Interviewer: The target is a rhodanese-like domain-containing protein from Moraxellaceae: MRSSAVIKQLAITDFPAVQQDKPELHVWDVRDSKSFAEGHIVGAVNRPIEHLDASTLAGIPQGEPVYVLCGGGTKAGRAVTILEALDPTRDYVELKGGTRGAKAAGWPIVSEA

The starting minibinder is: HLSPAEKEAKFNMAFYFFRVAVFAYLRGHVSLKVVREFKRTLERMATSPKMRAGVRKARRMVREAIRKKAQ

Designer: All structures and binding effects here are computed, not measured.

Interviewer: What happens to binding with H1Q+F17H?

Designer: It likely goes up sharply, and this becomes the working design. His17, in the binder's first helix, rests against the target's Trp107 and Pro108, as phenylalanine did. Neither residue at loop position 1 makes steady contact. A smaller, more polar ring may suit that patch, but the contacts don't explain the gain or show which change supplies it.

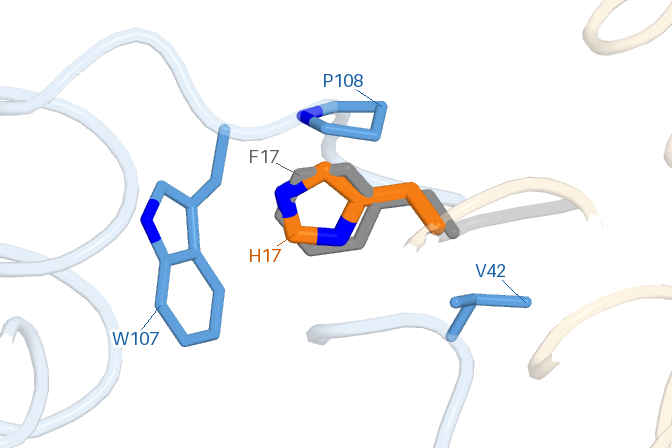
F17H near the target's Val42, Trp107 and Pro108, with the old side chain gray, the new one orange and target residues blue. Only one of the repeated predictions is pictured each time, with dashes for its possible hydrogen bonds; some don't hold up in repeat predictions, and the text doesn't count them.

Interviewer: Does M13E+R19Q hold onto the target as well as before?

Designer: No, it is predicted to hold far less well. In the first helix, Met13 lay against the target's Pro16, whereas glutamate only grazes Ala105 and Trp107. Gln19 gives up arginine's contact with the target's Asp21 and just brushes Pro23. Losing a greasy contact and a positive charge beside an acid could both hurt.

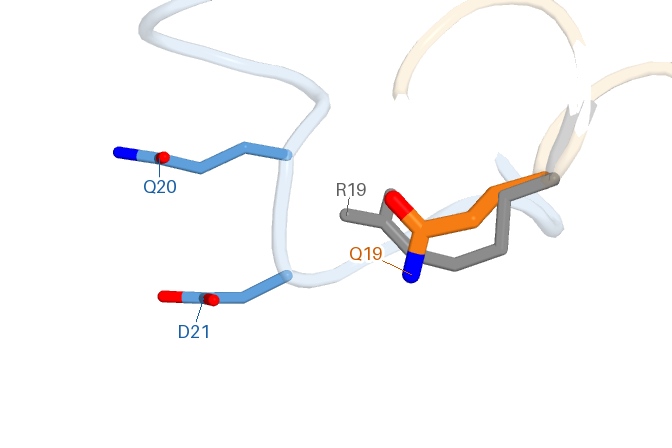
R19Q beside the target's Gln20 and Asp21.

Interviewer: Briefly: M13F+F23L+H29Y and binding?

Designer: The prediction is severe impairment, with no reliable placement on the target. Previously, Met13 met the target's Pro16, Phe23 in the first helix covered Pro23 and Glu24, and the loop residue His29 skimmed Val45. Any of the three shape changes might spoil the fit.

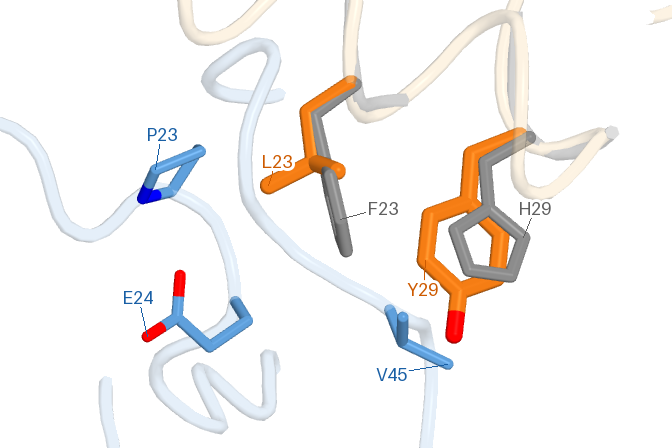
H29Y and F23L laid onto the earlier pose, with the target's Pro23, Glu24 and Val45.

Interviewer: Is binding gained or reduced with F23H+R44E?

Designer: Neither; expected binding is about the same, so the working design stands. His23 keeps phenylalanine's contact with the target's Pro23 but not Glu24, suggesting a smaller ring can serve. Position 44, in the second helix, has no lasting contact with either charge.

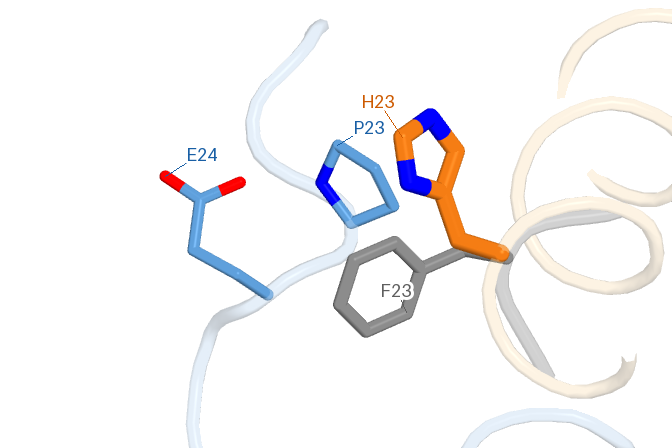
F23H beside the target's Pro23 and Glu24.

Interviewer: Is M13A+F23I harmful or helpful?

Designer: Very harmful, apparently: no dependable complex is predicted. Alanine may be too short to replace methionine on the target's Pro16, and branched isoleucine lacks the flat face that Phe23 offered Pro23 and Glu24.

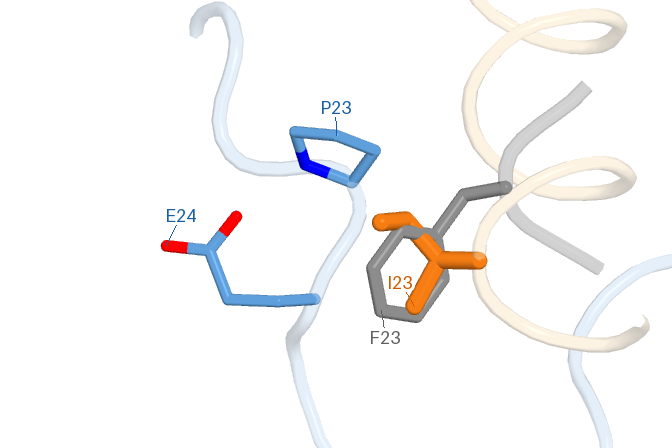
F23I with the target's Pro23 and Glu24.

Interviewer: What does R19F+F38V do to binding?

Designer: It likely falls steeply, and the binder's position becomes uncertain. Phe19 removes the positive charge beside the target's Asp21. Phe38 reached from the second helix to the target's Val42, Pro108 and Val110, a nonpolar patch that valine is probably too small to fill.

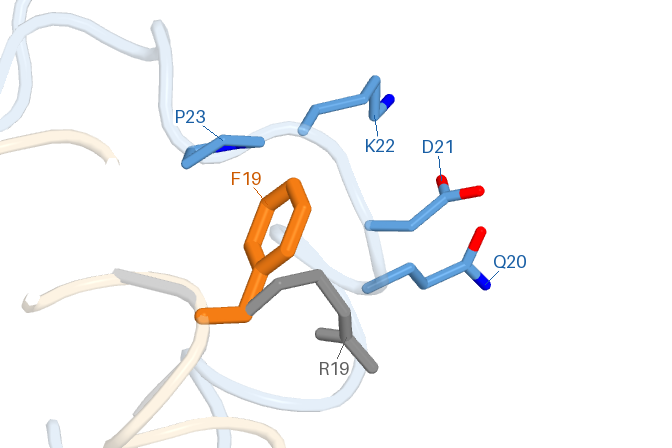
R19F laid onto the earlier pose, near the target's Gln20, Asp21, Lys22 and Pro23.

Interviewer: Does M13Y+Y16R keep its hold?

Designer: No, its computed hold is much weaker. Tyr16, in the first helix, lay on the target's Pro16 and Gln19 and hydrogen-bonded to Gln19; arginine merely brushes Gln20. Tyr13 retains the Pro16 contact and adds a hydrogen bond to the target's Trp107. The binder's Val20 also gains contact with Pro23, and its Ser31 bonds to Glu112. Losing Tyr16 plausibly outweighs all that.

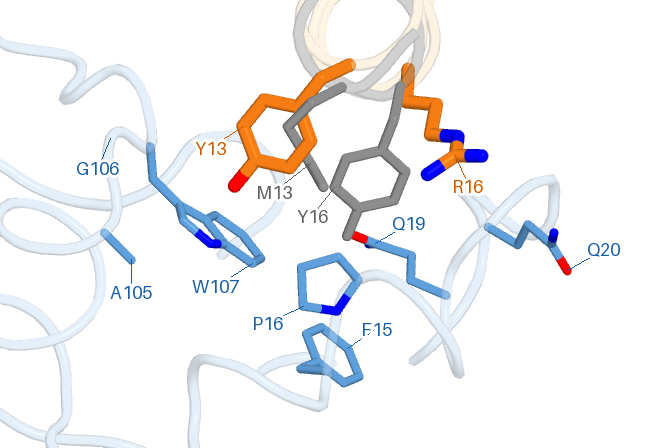
Y16R and M13Y among target residues including Pro16, Gln19, Gln20 and Trp107.

Interviewer: And R19K+F23M, in brief?

Designer: It impairs predicted binding. Lys19 forms a salt bridge with the target's Asp21, which arginine lay against, and Met23 keeps phenylalanine's contacts with Pro23 and Glu24. The binder's Val20 picks up Pro23, and its Arg27 meets Glu24, hydrogen-bonding to the backbone. These contacts don't explain the decline, though flexible methionine may fit less firmly than a ring.

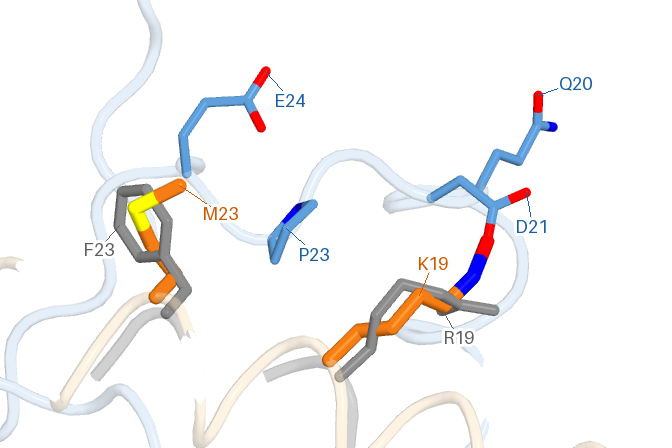
F23M and R19K near the target's Asp21, Pro23 and Glu24.

Interviewer: Does E37R+T47S gain or reduce binding?

Designer: Binding is gained in the prediction, and both changes join the working design. Glu37, in the second helix, had no steady partner, while arginine hydrogen-bonds to the backbone of the target's Ile109. Loop position 47 makes no stable contact either way. Arginine's reach and hydrogen-bond donors are the likelier cause, though it isn't tested alone.

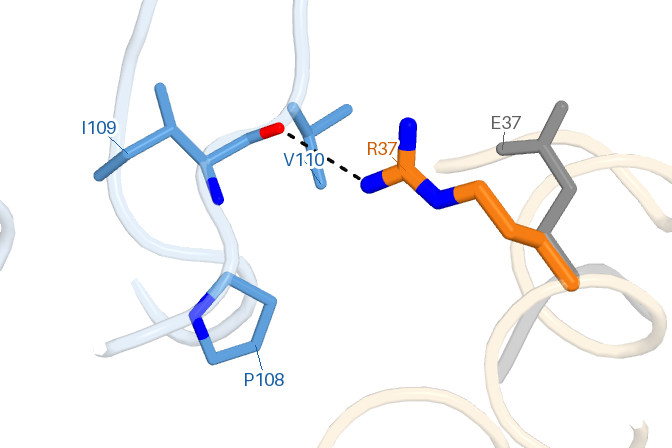
E37R beside the target's Pro108, Ile109 and Val110.

Interviewer: Does H17F+F38V help or harm?

Designer: It apparently does great harm, leaving no convincing modelled complex. It returns phenylalanine to the site where His17 met the target's Trp107 and Pro108, and shrinks the side chain covering Val42, Pro108 and Val110. Both designs with Val38 fare badly, but each carries another change.

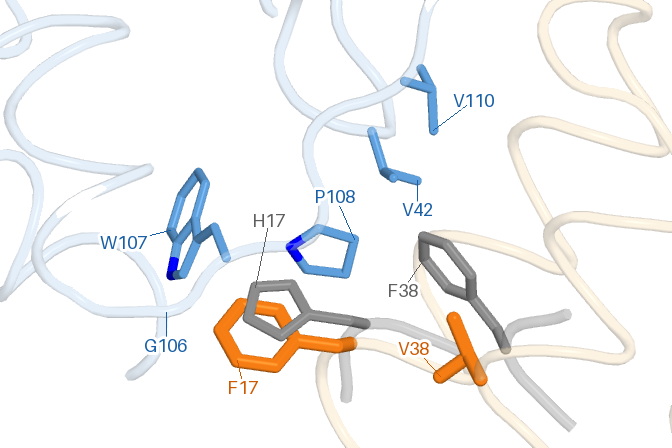
H17F and F38V near the target's Val42, Trp107, Pro108 and Val110.

Interviewer: What happens to binding with Y16K+A24E?

Designer: It likely drops a long way, with no clear docking position. Lysine cannot reproduce Tyr16's ring against the target's Pro16 and Gln19. Ala24, in the first helix, sat just within reach of the target's Val42, an unpromising neighbour for a larger, charged glutamate.

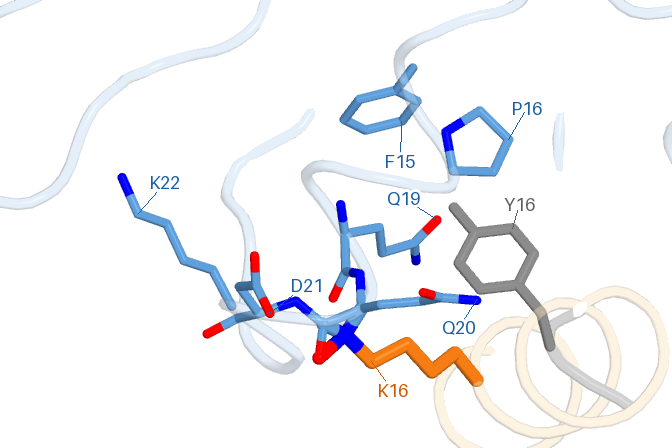
Y16K among target residues including Pro16, Gln19 and Gln20.

Interviewer: Does R19H+F23Y+H29L hold on as well as the working design?

Designer: Yes, and it is predicted to hold better, so all three changes are kept. Arg19 had been hydrogen-bonding to the backbone of the target's Gln20; histidine instead lies against Asp21 and Pro23. Tyr23 preserves the ring contact with Pro23 and Glu24. Leu29 settles onto the target's Val45, which histidine only skimmed. Rings around a proline and leucine against valine are sensible pairings, but their shares can't be separated.

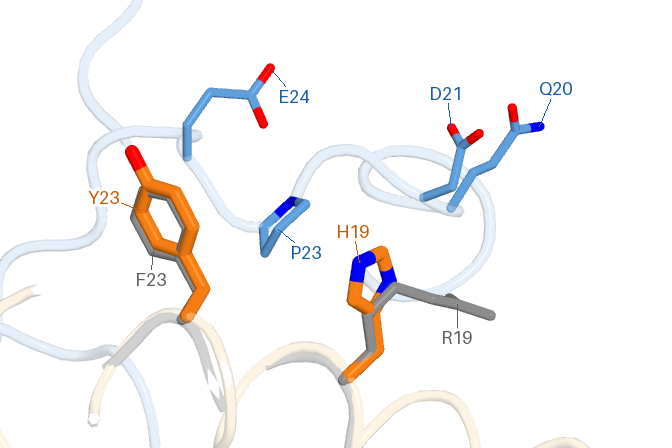
F23Y and R19H with the target's Gln20, Asp21, Pro23 and Glu24.

Interviewer: Briefly: M13I+Y16F?

Designer: It greatly impairs predicted binding, and no placement is trustworthy. Phenylalanine keeps the ring but lacks the hydroxyl, probably costing Tyr16's hydrogen bond to the target's Gln19. Isoleucine, branched near the backbone, may also fit the target's Pro16 less well than methionine.

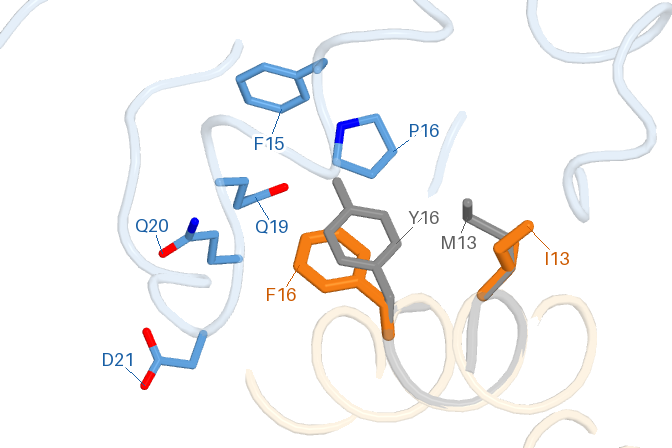
Y16F and M13I laid onto the earlier pose, near the target's Phe15, Pro16 and Gln19.

Interviewer: Is binding gained or reduced with Y23R+A24I+R37Y?

Designer: Heavily reduced, by prediction, with no settled binding mode. Arg23 removes the ring from the target's Pro23 and Glu24. Ile24 adds bulk where alanine grazed Val42 and Gly43, possibly crowding them. Tyr37 replaces an arginine that by now only lightly touches the target's Ile109 and Val110.

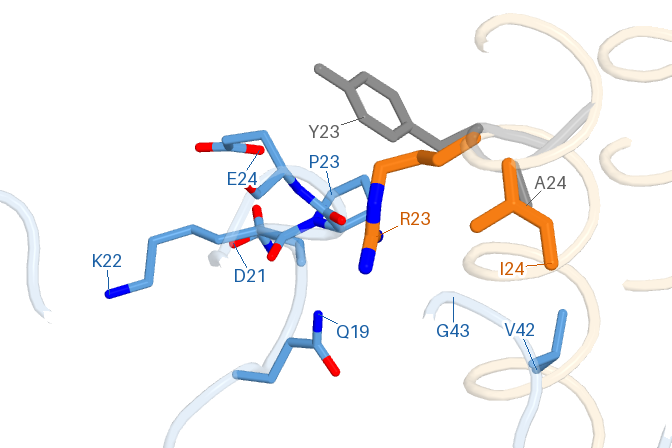
Y23R and A24I laid onto the earlier pose, near the target's Pro23, Glu24, Val42 and Gly43.

Interviewer: Is A21S+R27H harmful or helpful?

Designer: Very harmful, apparently, as the predicted complex becomes unreliable. Both positions are in the first helix, where Ala21 just reached the target's Val42 and Arg27 brushed Gly43 and Val45. Such light contacts don't explain the loss; serine might weaken the helix.

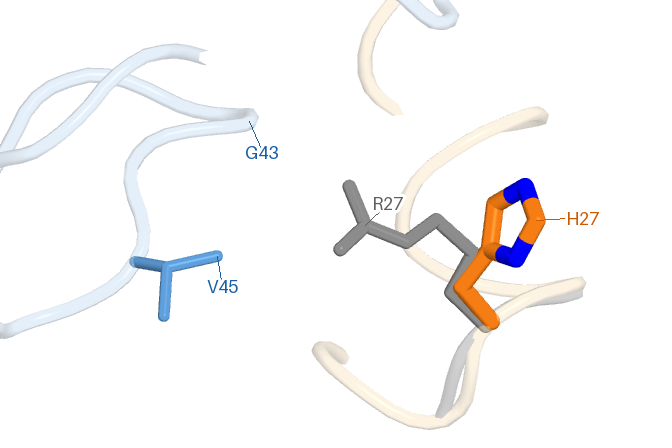
R27H laid onto the earlier pose, beside the target's Gly43 and Val45.

Interviewer: Where does binding go with H17L+F38Y?

Designer: Likely far down, and the binder finds no definite seat. Leucine removes the ring that met the target's Trp107 and Pro108. Tyrosine brings a hydroxyl to where Phe38 met Val42 and Pro108, and burying it without a partner could be costly.

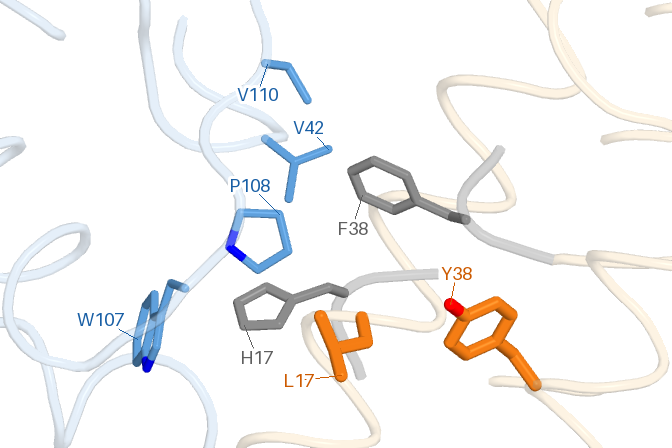
H17L and F38Y with the target's Val42, Trp107, Pro108 and Val110.

Interviewer: Does Y23L+R37L+F38K hold on as well as before?

Designer: No, its expected hold is far poorer and its position unresolved. It strips the ring from the target's Pro23 and Glu24, replaces the arginine near Ile109 and Val110, and puts a charge where Phe38 met nonpolar Val42 and Pro108. That charge looks especially ill-suited.

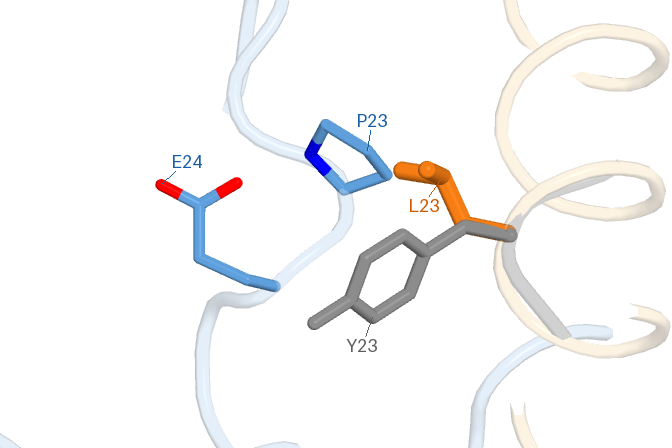
Y23L laid onto the earlier pose, with the target's Pro23 and Glu24.

Interviewer: In brief, Y23Q+L29I and binding?

Designer: It impairs modelled binding. Gln23 keeps tyrosine's contact with the target's Pro23 but loses Glu24, while Ile29 meets Val45 as leucine did. The binder's His19 also leaves Asp21, and its Val34, in the second helix, leaves Val110, suggesting a wider loosening.

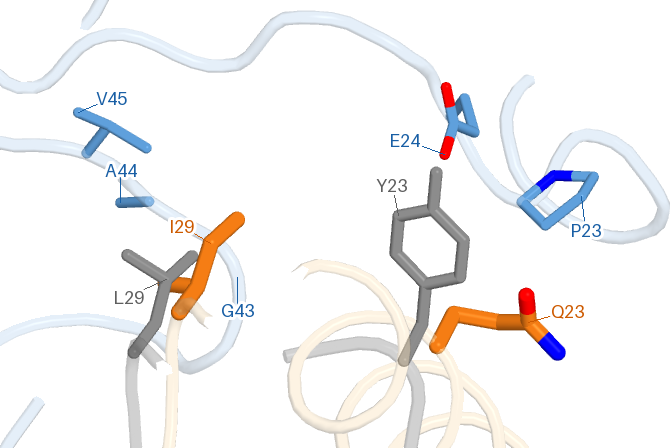
L29I and Y23Q near the target's Pro23, Glu24 and Val45.

Interviewer: Is binding gained or reduced with H19R+R44E+K68R?

Designer: Greatly reduced, the prediction says. Arg19 keeps histidine's contact with the target's Asp21 but loses Pro23, although the binder's Phe38 regains Val110. Position 44 and the third helix's position 68 make no steady contact before or after. R44E appeared earlier in a neutral design, so suspicion falls on H19R, without proof.

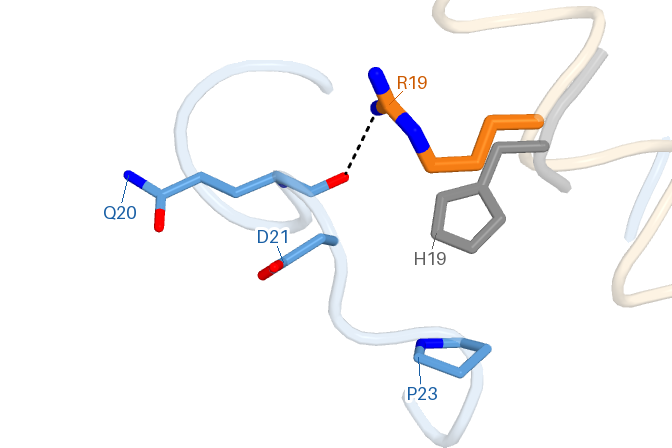
H19R beside the target's Gln20, Asp21 and Pro23.

Interviewer: Which design is best overall?

Designer: The one carrying H1Q+F17H+R19H+F23Y+H29L+E37R+T47S, with a confidently modelled interface and far better predicted binding than the start: QLSPAEKEAKFNMAFYHFHVAVYAYLRGLVSLKVVRRFKRTLERMASSPKMRAGVRKARRMVREAIRKKAQ

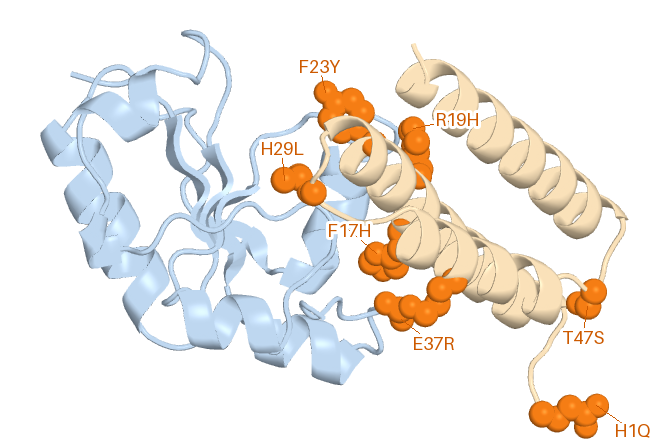
The final complex, with the target pale blue, the binder pale orange and side chains that differ from the start as orange spheres.

Interviewer: What does this target want from a binder?

Designer: The predictions favor rings and nonpolar side chains against its prolines and valines. On the binder's first helix, that means Met13 and Tyr16 on the target's Pro16, with tyrosine hydrogen-bonding to Gln19; His17 on Trp107 and Pro108; His19 on Asp21 and Pro23; Val20 on Val42; and an aromatic residue at 23 over Pro23 and Glu24. In the loop, Leu29 covers the target's Val45. On the second helix, Val34 meets Val110, Phe38 meets Val42 and Pro108, and Arg37 may help near Ile109.

The predictions disfavor replacing Met13, Tyr16 or Phe38, giving up the ring at 23, or enlarging Ala24. Extra hydrogen bonds or a salt bridge don't rescue designs that lose those rings. Because the changes always come in groups, each single-position preference remains an inference.